Researcher: The binder covers a helical stretch and a neighbouring loop on a GNAT acetyltransferase domain-containing protein from Ferrimonas.

The target sequence is: MSMSRPPVECEWLKAPQAPLASAFYRSQGSKEKVRGDEQVAVARLDGQIIAALRISPRDGHWLLRAMLVSPELRRQGIATELLRFALAQRAEPLWCFALAALAPWYQQRGFEPVSAAPAAIEGPYRAYAQRQPLTLMCWQPAHVRL

The starting minibinder, 70 residues long, is: MSNEERVRLVAKLLIEAVKRAGGKILDKEEYPPKEDNYGVAVEIEYTLPGLGRFFAVIYRDASLMIVPLR

Co-folded model of the target and the binder:
């Protein structure tokens, strides 16, 4: 029986610390950068950022982007924990361009495939979907889903 | 000296020190003063021989944060 790892701590990064997420992405070989108009959530293990996601504005709508977990820590529920943290008190819809293979994962976590979206979401979706198999998905706050 | 002038000086000195140490500047991004980007003015990614990669953030108050990368 393996010992469980210490629990991760999830948090929203505040202004002077938000570029630490950009450092995490760079350390993983990603070109993702945080921007001042985004909401950035991270998971820490022993004080070190080991997972991150970005929520980016698009003309009054919000797009989940750049979910990343350190490769050596994957398949331990960290991405699920971070996503649940990011959604826990969210009052507005959240859009996502999910890799088609991951759409069931997002659906089990409250996202639904959708056929229509605002132009600010639809346009980028169509452009990205030409390069890889994506599913357009949306998460709704609990009061909307009933 | 204005904070904008201090930021430029800190960035210049960092770049010069990296090059003098035999390192390389991999990326530099500047943010216009009117953009609200967490108070960030300049981001610089660089290497130092034998030490690896680093990410430097220069804030608009000219303070500096350096984070080692993998």
């Amino acid at each position: 029986m393996s010992m469980s790892r210490p629990p991760v701590e999830c948090e929203w990064l505040k202004a002077p610390q938000a570029p630490l997420a950009s450092a995490f992405y760079r350390s993983q070989g990603s070109k993702e950068k945080v921007r001042g108009d985004e909401q950035v959530a991270v998971a820490r293990l022993d004080g070190q950022i080991i997972a991150a996601l970005r929520i980016s504005p698009r003309d009054g709508h919000w797009l989940l982007r750049a979910m990343l977990v350190s490769p050596e820590l994957r398949r331990q529920g960290i991405a699920t924990e971070l996503l649940r943290f990011a959604l826990a008190q969210r009052a507005e819809p959240l859009w996502c361009f999910a890799l088609a293979a991951l759409a069931p994962w997002y659906q089990q976590r409250g996202f639904e495939p959708v056929s229509a979206a605002p132009a600010a979401i639809e346009g980028p979706y169509r452009a990205y979907a030409q390069r890889q198999p994506l599913t357009l998905m949306c998460w709704q706050p609990a009061h909307v889903r009933l | 000296m204005s904070n904008e002038e201090r930021v430029r000086l800190v960035a210049k000195l960092l770049i010069e020190a990296v090059k003098r140490a035999g390192g390389k500047i991999l990326d530099k991004e500047e943010y216009p003063p009117k953009e609200d980007n967490y108070g960030v003015a300049v981001e610089i990614e660089y290497t130092l021989p034998g030490l690896g990669r680093f990410f430097a953030v220069i804030y608009r108050d000219a303070s500096l944060m350096i984070v080692p990368l993998r």

How do they meet?

Modeller: The binder's strands lie across the target's helical surface from A15 to S27, and a binder loop meets the target's loop from K33 to D37. All structures and binding effects here are predictions, not experimental findings.

Researcher: Might the N37Y mutant be expected to bind the target more poorly?

Modeller: Yes, poorer binding is expected. The binder's loop residue N37 hydrogen-bonds to the backbone of target G36. Tyrosine may not suit the loop as it stands, but the mutant's placement is too uncertain to say why.

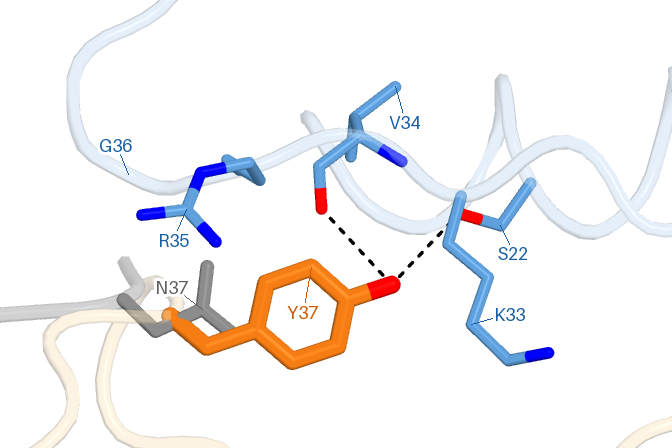
N37Y near target K33, V34, R35 and G36, with the old side chain gray, the new one orange and target residues blue. In every panel, a dashed line is a polar contact in that particular model; the text goes by what most predictions agree on, which may be fewer bonds.

Researcher: Will G39M let the binder engage the target more strongly?

Modeller: Yes, more strongly, by prediction. Glycine at this loop position makes no lasting contact, whereas methionine rests against target A15 and P16, plausibly covering exposed nonpolar surface. Binder E43 also gains a salt bridge to target R26, though N37 loses its hydrogen bond and Y38 leaves target A15 and V34. This mutant becomes the parent, the design that receives further edits.

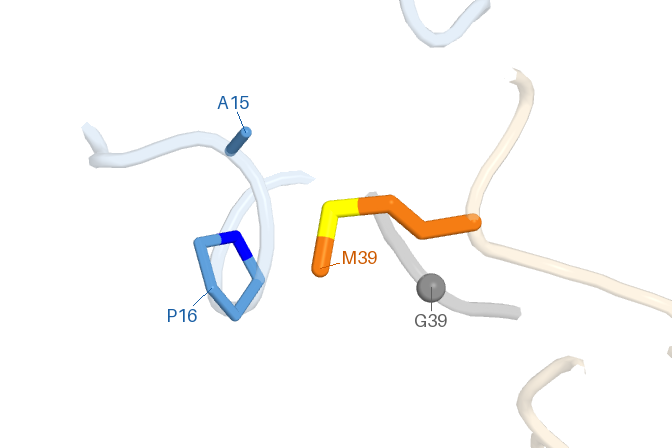
G39M beside target A15 and P16.

Researcher: Do E45K and R53T together make a weaker binder?

Modeller: Yes, a much weaker one is predicted, with no reliable placement. Binder E45, on the second strand, forms a salt bridge with target R26, while R53, on the third, only grazes R26 and S27. Lysine probably turns attraction into repulsion, although the two edits cannot be separated.

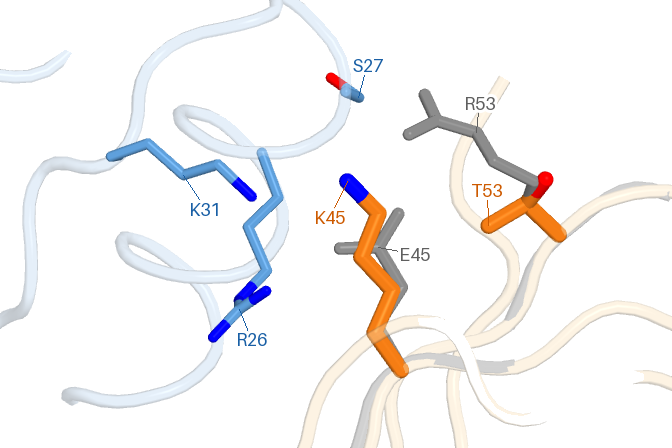
E45K and R53T, laid onto the parent's pose, near target R26, S27 and K31.

Researcher: Might Y59W be expected to bind more poorly?

Modeller: Yes, far poorer binding is expected. Binder Y59, on the third strand, hydrogen-bonds to the backbone of target P16 and leans against P19. Tryptophan is bulkier and lacks the hydroxyl, so it may fit neither role. Its own position is unresolved.

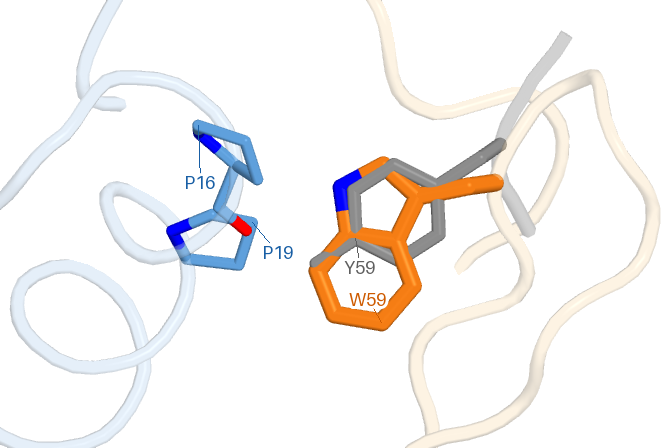
Y59W near target P16 and P19.

Researcher: Will E29F with Y59L give stronger engagement?

Modeller: No, much weaker engagement is predicted, without a dependable pose. Binder E29, on the first strand, lies against target K33 and pairs with its charge. Phenylalanine cannot form that salt bridge, and leucine at 59 cannot hydrogen-bond to target P16. Either loss could contribute.

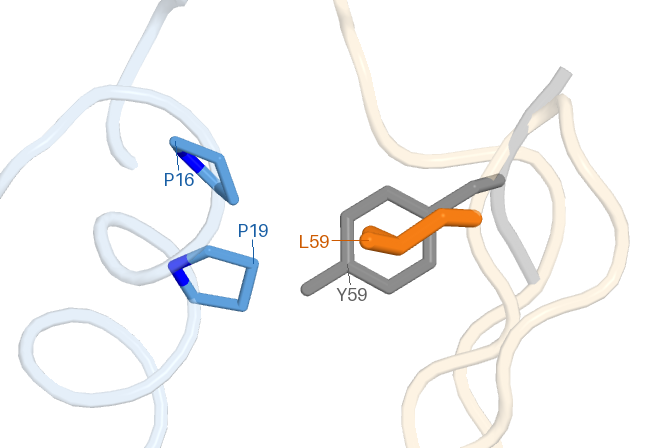
Y59L near target P16 and P19.

Researcher: Do Y31M and Y59H make the binder weaker?

Modeller: Yes, far weaker in the prediction, and its placement is unclear. Binder Y31, on the first strand, only brushes target K33 and R35. Histidine at 59 can hydrogen-bond, but is shorter than tyrosine and may not reach target P16. All three mutants replacing Y59 fare badly, though only tryptophan is a lone edit.

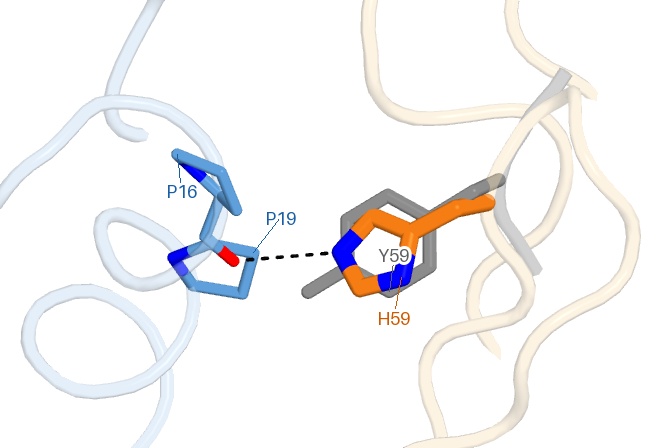
Y59H near target P16 and P19.

Researcher: Might F55Q with L69G be expected to bind more poorly?

Modeller: Yes, much poorer binding is expected. Binder F55, on the third strand, covers target S22, A23 and R26, and L69, near the chain's end, touches A23 and S27. No trustworthy pose emerges, but a polar glutamine and a glycine would presumably strip much of the nonpolar cover from this helix.

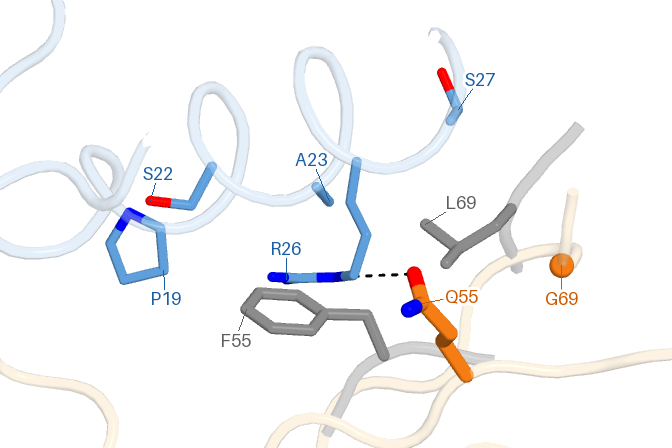
F55Q and L69G near target P19, S22, A23, R26 and S27.

Researcher: Will E29W and F55E let it engage more strongly?

Modeller: No, far less strongly, by prediction, and with no settled arrangement. Tryptophan removes the binder's charge pairing with target K33. Glutamate at 55 might seem a partner for target R26, but it replaces a ring that also covers S22 and A23, where burying a charge is likely costly.

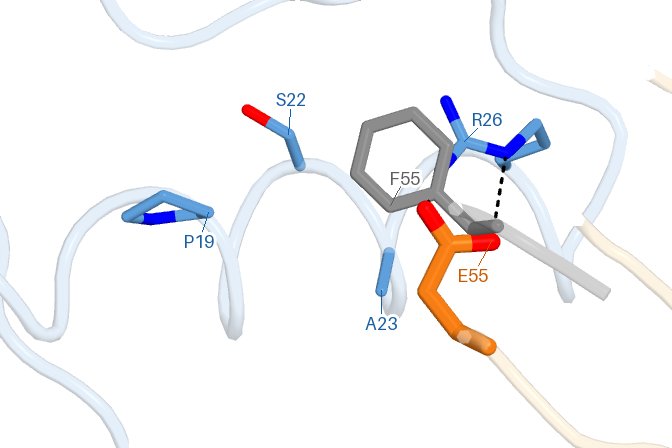
F55E near target P19, S22, A23 and R26.

Researcher: Does Y38Q with M65A weaken the binder?

Modeller: Yes, a large weakening is predicted. Binder Y38, in the loop, lies against target R35 and G36, while M65, on the fourth strand, meets P19 and L20. Both replacements are smaller and may leave those surfaces uncovered, but the mutant cannot be placed with confidence.

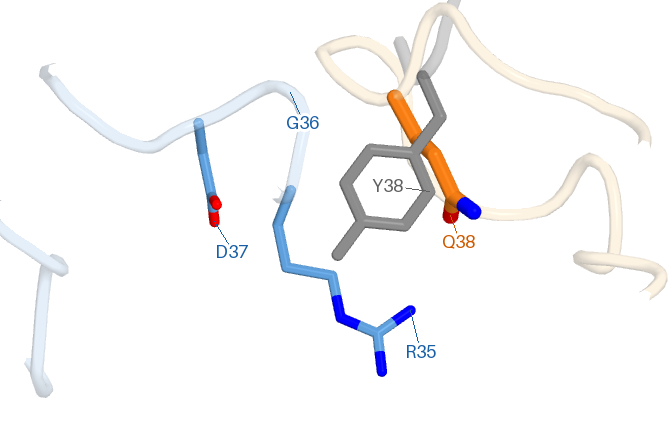
Y38Q near target R35, G36 and D37.

Researcher: Might Y38I with E45K be expected to bind more poorly?

Modeller: Yes, far poorer binding is expected, again with an uncertain pose. Isoleucine replaces the binder's ring beside target R35 and G36, and lysine replaces an acidic partner of R26. Both mutants carrying E45K fare badly, which fits charge repulsion without isolating it.

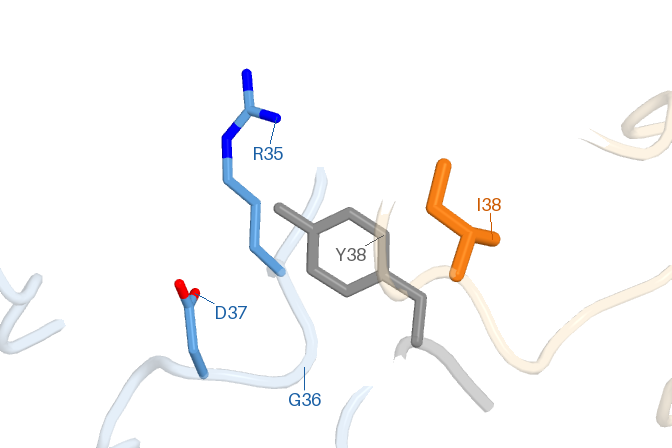
Y38I near target R35, G36 and D37.

Researcher: Will E43Q and R53N strengthen engagement?

Modeller: No, engagement is predicted to be much weaker. Binder E43, on the second strand, loses its salt bridge to target R26, and the glutamine merely skims P19, S22 and R26. N53 gives up the arginine's faint contacts, while Y59 gains contact with target P16. Less negative charge near R26 may matter, but so may the edit at 53.

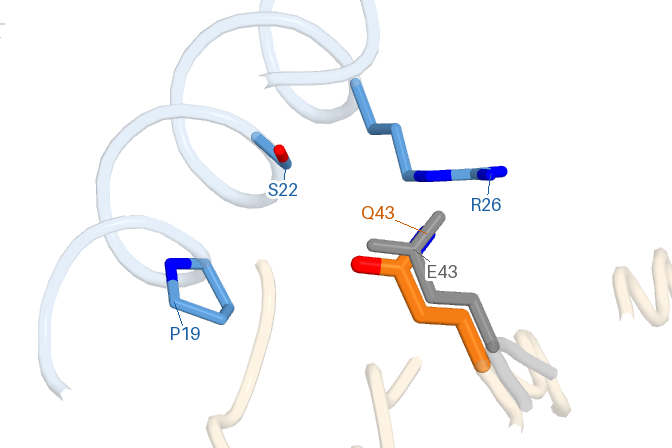
E43Q near target P19, S22 and R26.

Researcher: Do M39R and L69S make a weaker binder?

Modeller: Yes, a far weaker one in the model, which finds no convincing placement. Binder M39 covers target A15 and P16, and L69 covers A23 and S27. A charged arginine and a small polar serine seem poor substitutes on these largely nonpolar spots.

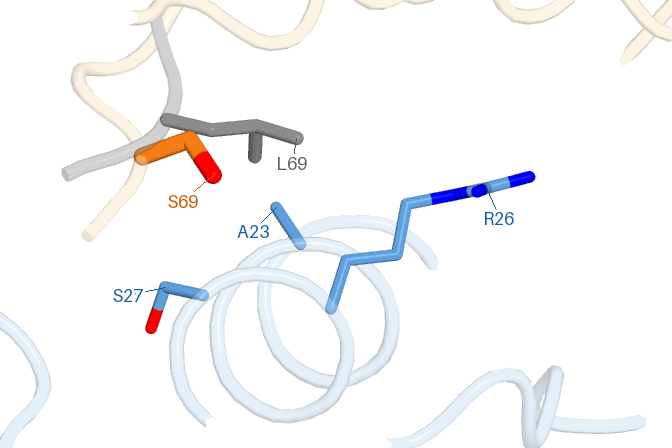
L69S near target A23, R26 and S27.

Researcher: Might N37Y with Y38E be expected to bind more poorly?

Modeller: No, it should bind better, by prediction. The parent's N37 has no persistent contact, whereas Y37 lies against target G36 and D37 and hydrogen-bonds to D37. Binder E38 trades the ring's contacts for a salt bridge with target R35, despite sitting near the like charge of D37. Y59 also gains contact with target P16.

N37Y alone scores against the starting design as a loss, so its value seems to depend on its neighbours, perhaps E38 or M39. Both edits pass into the new parent.

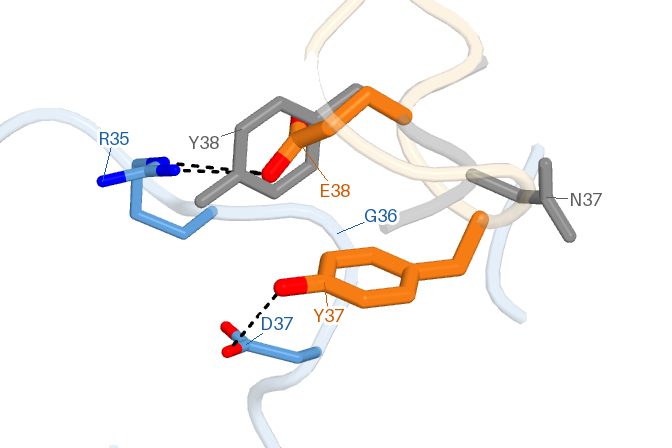
N37Y and Y38E beside target R35, G36 and D37.

Researcher: Will F55I let the binder engage more strongly?

Modeller: No, far less strongly, according to the prediction, and no clear pose remains. Isoleucine is still hydrophobic, so that property alone seems insufficient. Together with the glutamine and glutamate mutants, this suggests that target S22, A23 and R26 suit a broad, flat ring.

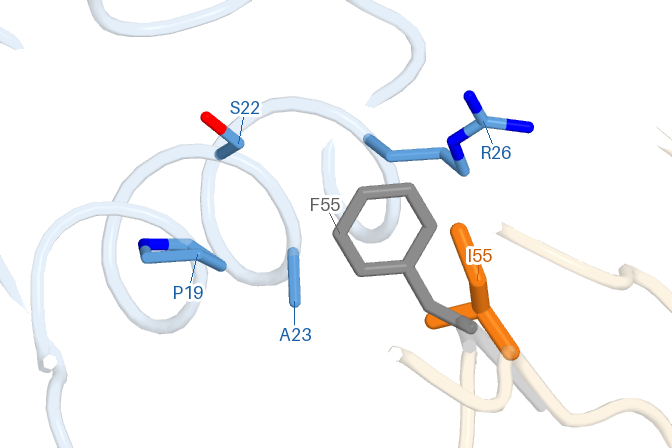
F55I near target P19, S22, A23 and R26.

Researcher: Do Y37N and M39Y weaken it?

Modeller: Yes, weaker binding is predicted. Binder Y39 touches target A15, P16, P19 and G36 and hydrogen-bonds to the A15 backbone, and L69 gains contact with R26. But N37 only grazes the target's loop, losing the hydrogen bond to D37, and E38 loses its salt bridge with R35. Those losses may outweigh the gains.

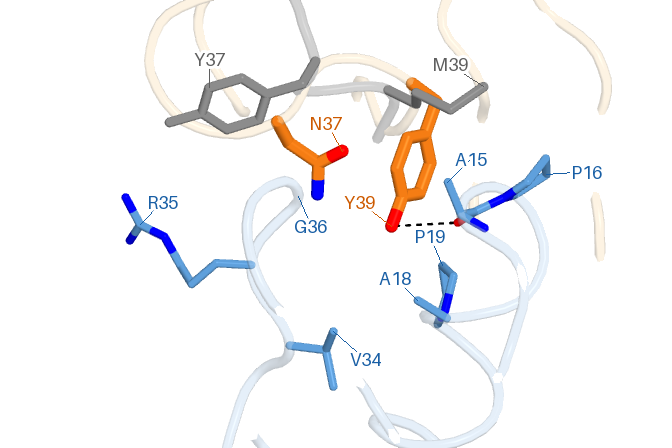
Y37N and M39Y near target A15, P16, P19, R35 and G36.

Researcher: Might E29I with T47S be expected to bind more poorly?

Modeller: No, better binding is expected. Binder I29 gives up the salt bridge but stays against target K33, perhaps along the lysine's hydrocarbon stem. Position 47, on the second strand, has no steady contact before or after. Binder Y31 now rests on target R35 and L69 on R26, while E43 loses its bridge to R26 and V67 leaves A23.

Neither edit can take sole credit, but the salt bridges from E29 and E43 appear dispensable here. This mutant becomes the parent.

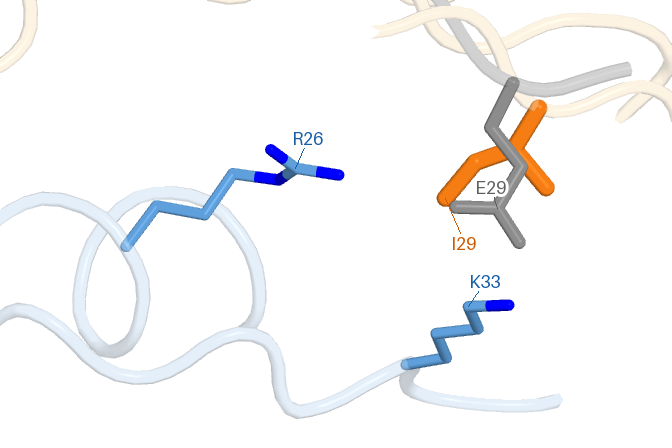
E29I near target R26 and K33.

Researcher: Will M39W and V40M give stronger engagement?

Modeller: No, much weaker engagement is predicted. Binder W39 still touches target A15 and P16, and its loop neighbour M40 meets P19 and R35, where valine only brushed P19. However, Y31 leaves target R35, and E38 loses a hydrogen bond to the backbone of target G36. The added bulk may push the binder's loop out of position.

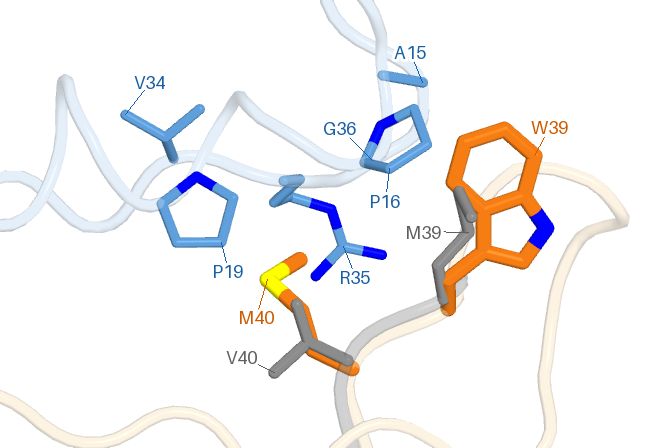
M39W and V40M near target A15, P16, P19 and R35.

Researcher: Does Y37T make a weaker binder?

Modeller: Yes, it is predicted to be weaker. Threonine still touches target D37 but loses both the hydrogen bond and the contact with G36. Like asparagine, it is probably too short to do tyrosine's job in this version of the loop.

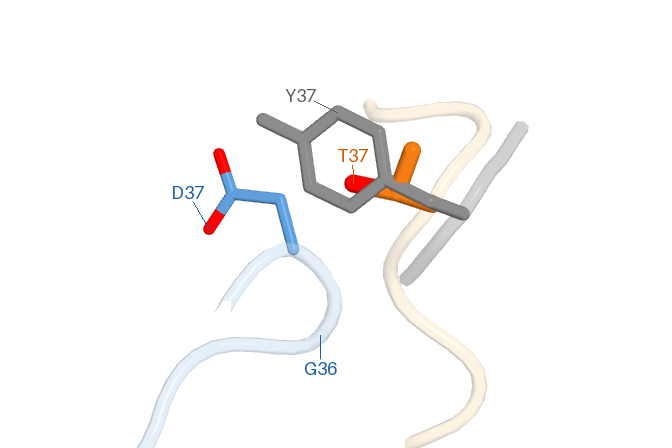
Y37T near target G36 and D37.

Researcher: Which design is best overall?

Modeller: The one carrying E29I, N37Y, Y38E, G39M and T47S. It is predicted to bind far better than the start, with a confidently modelled interface.

Its sequence is: MSNEERVRLVAKLLIEAVKRAGGKILDKIEYPPKEDYEMVAVEIEYSLPGLGRFFAVIYRDASLMIVPLR

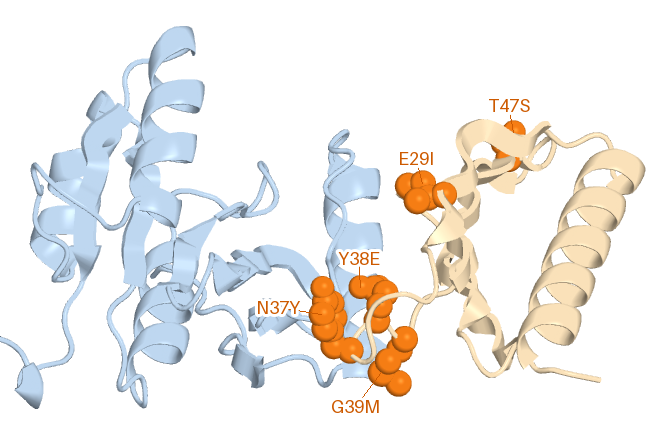
The whole final complex, with the target pale blue, the binder pale orange and side chains that differ from the start as orange spheres.

Researcher: What does this target want from a binder?

Modeller: Along the target's helical surface, the predictions favor nonpolar cover: binder M39 on A15 and P16, V57 on P19, M65 on L20, and F55 and L69 around A23. The clearest preferences are phenylalanine at 55 and tyrosine at 59, which hydrogen-bonds to the backbone of target P16. Target R26 is met by acidic side chains, binder D27 and E45.

At the target's loop, they favor binder I29 against K33, Y31 and E38 at R35, and a tyrosine at 37 reaching D37, provided its neighbours suit it. They disfavor replacing F55 or Y59 and shortening Y37. Less certainly, because those edits come in pairs, they disfavor a positive charge at 45, small or polar residues at 65 and 69, and charge or extra bulk around 39 and 40.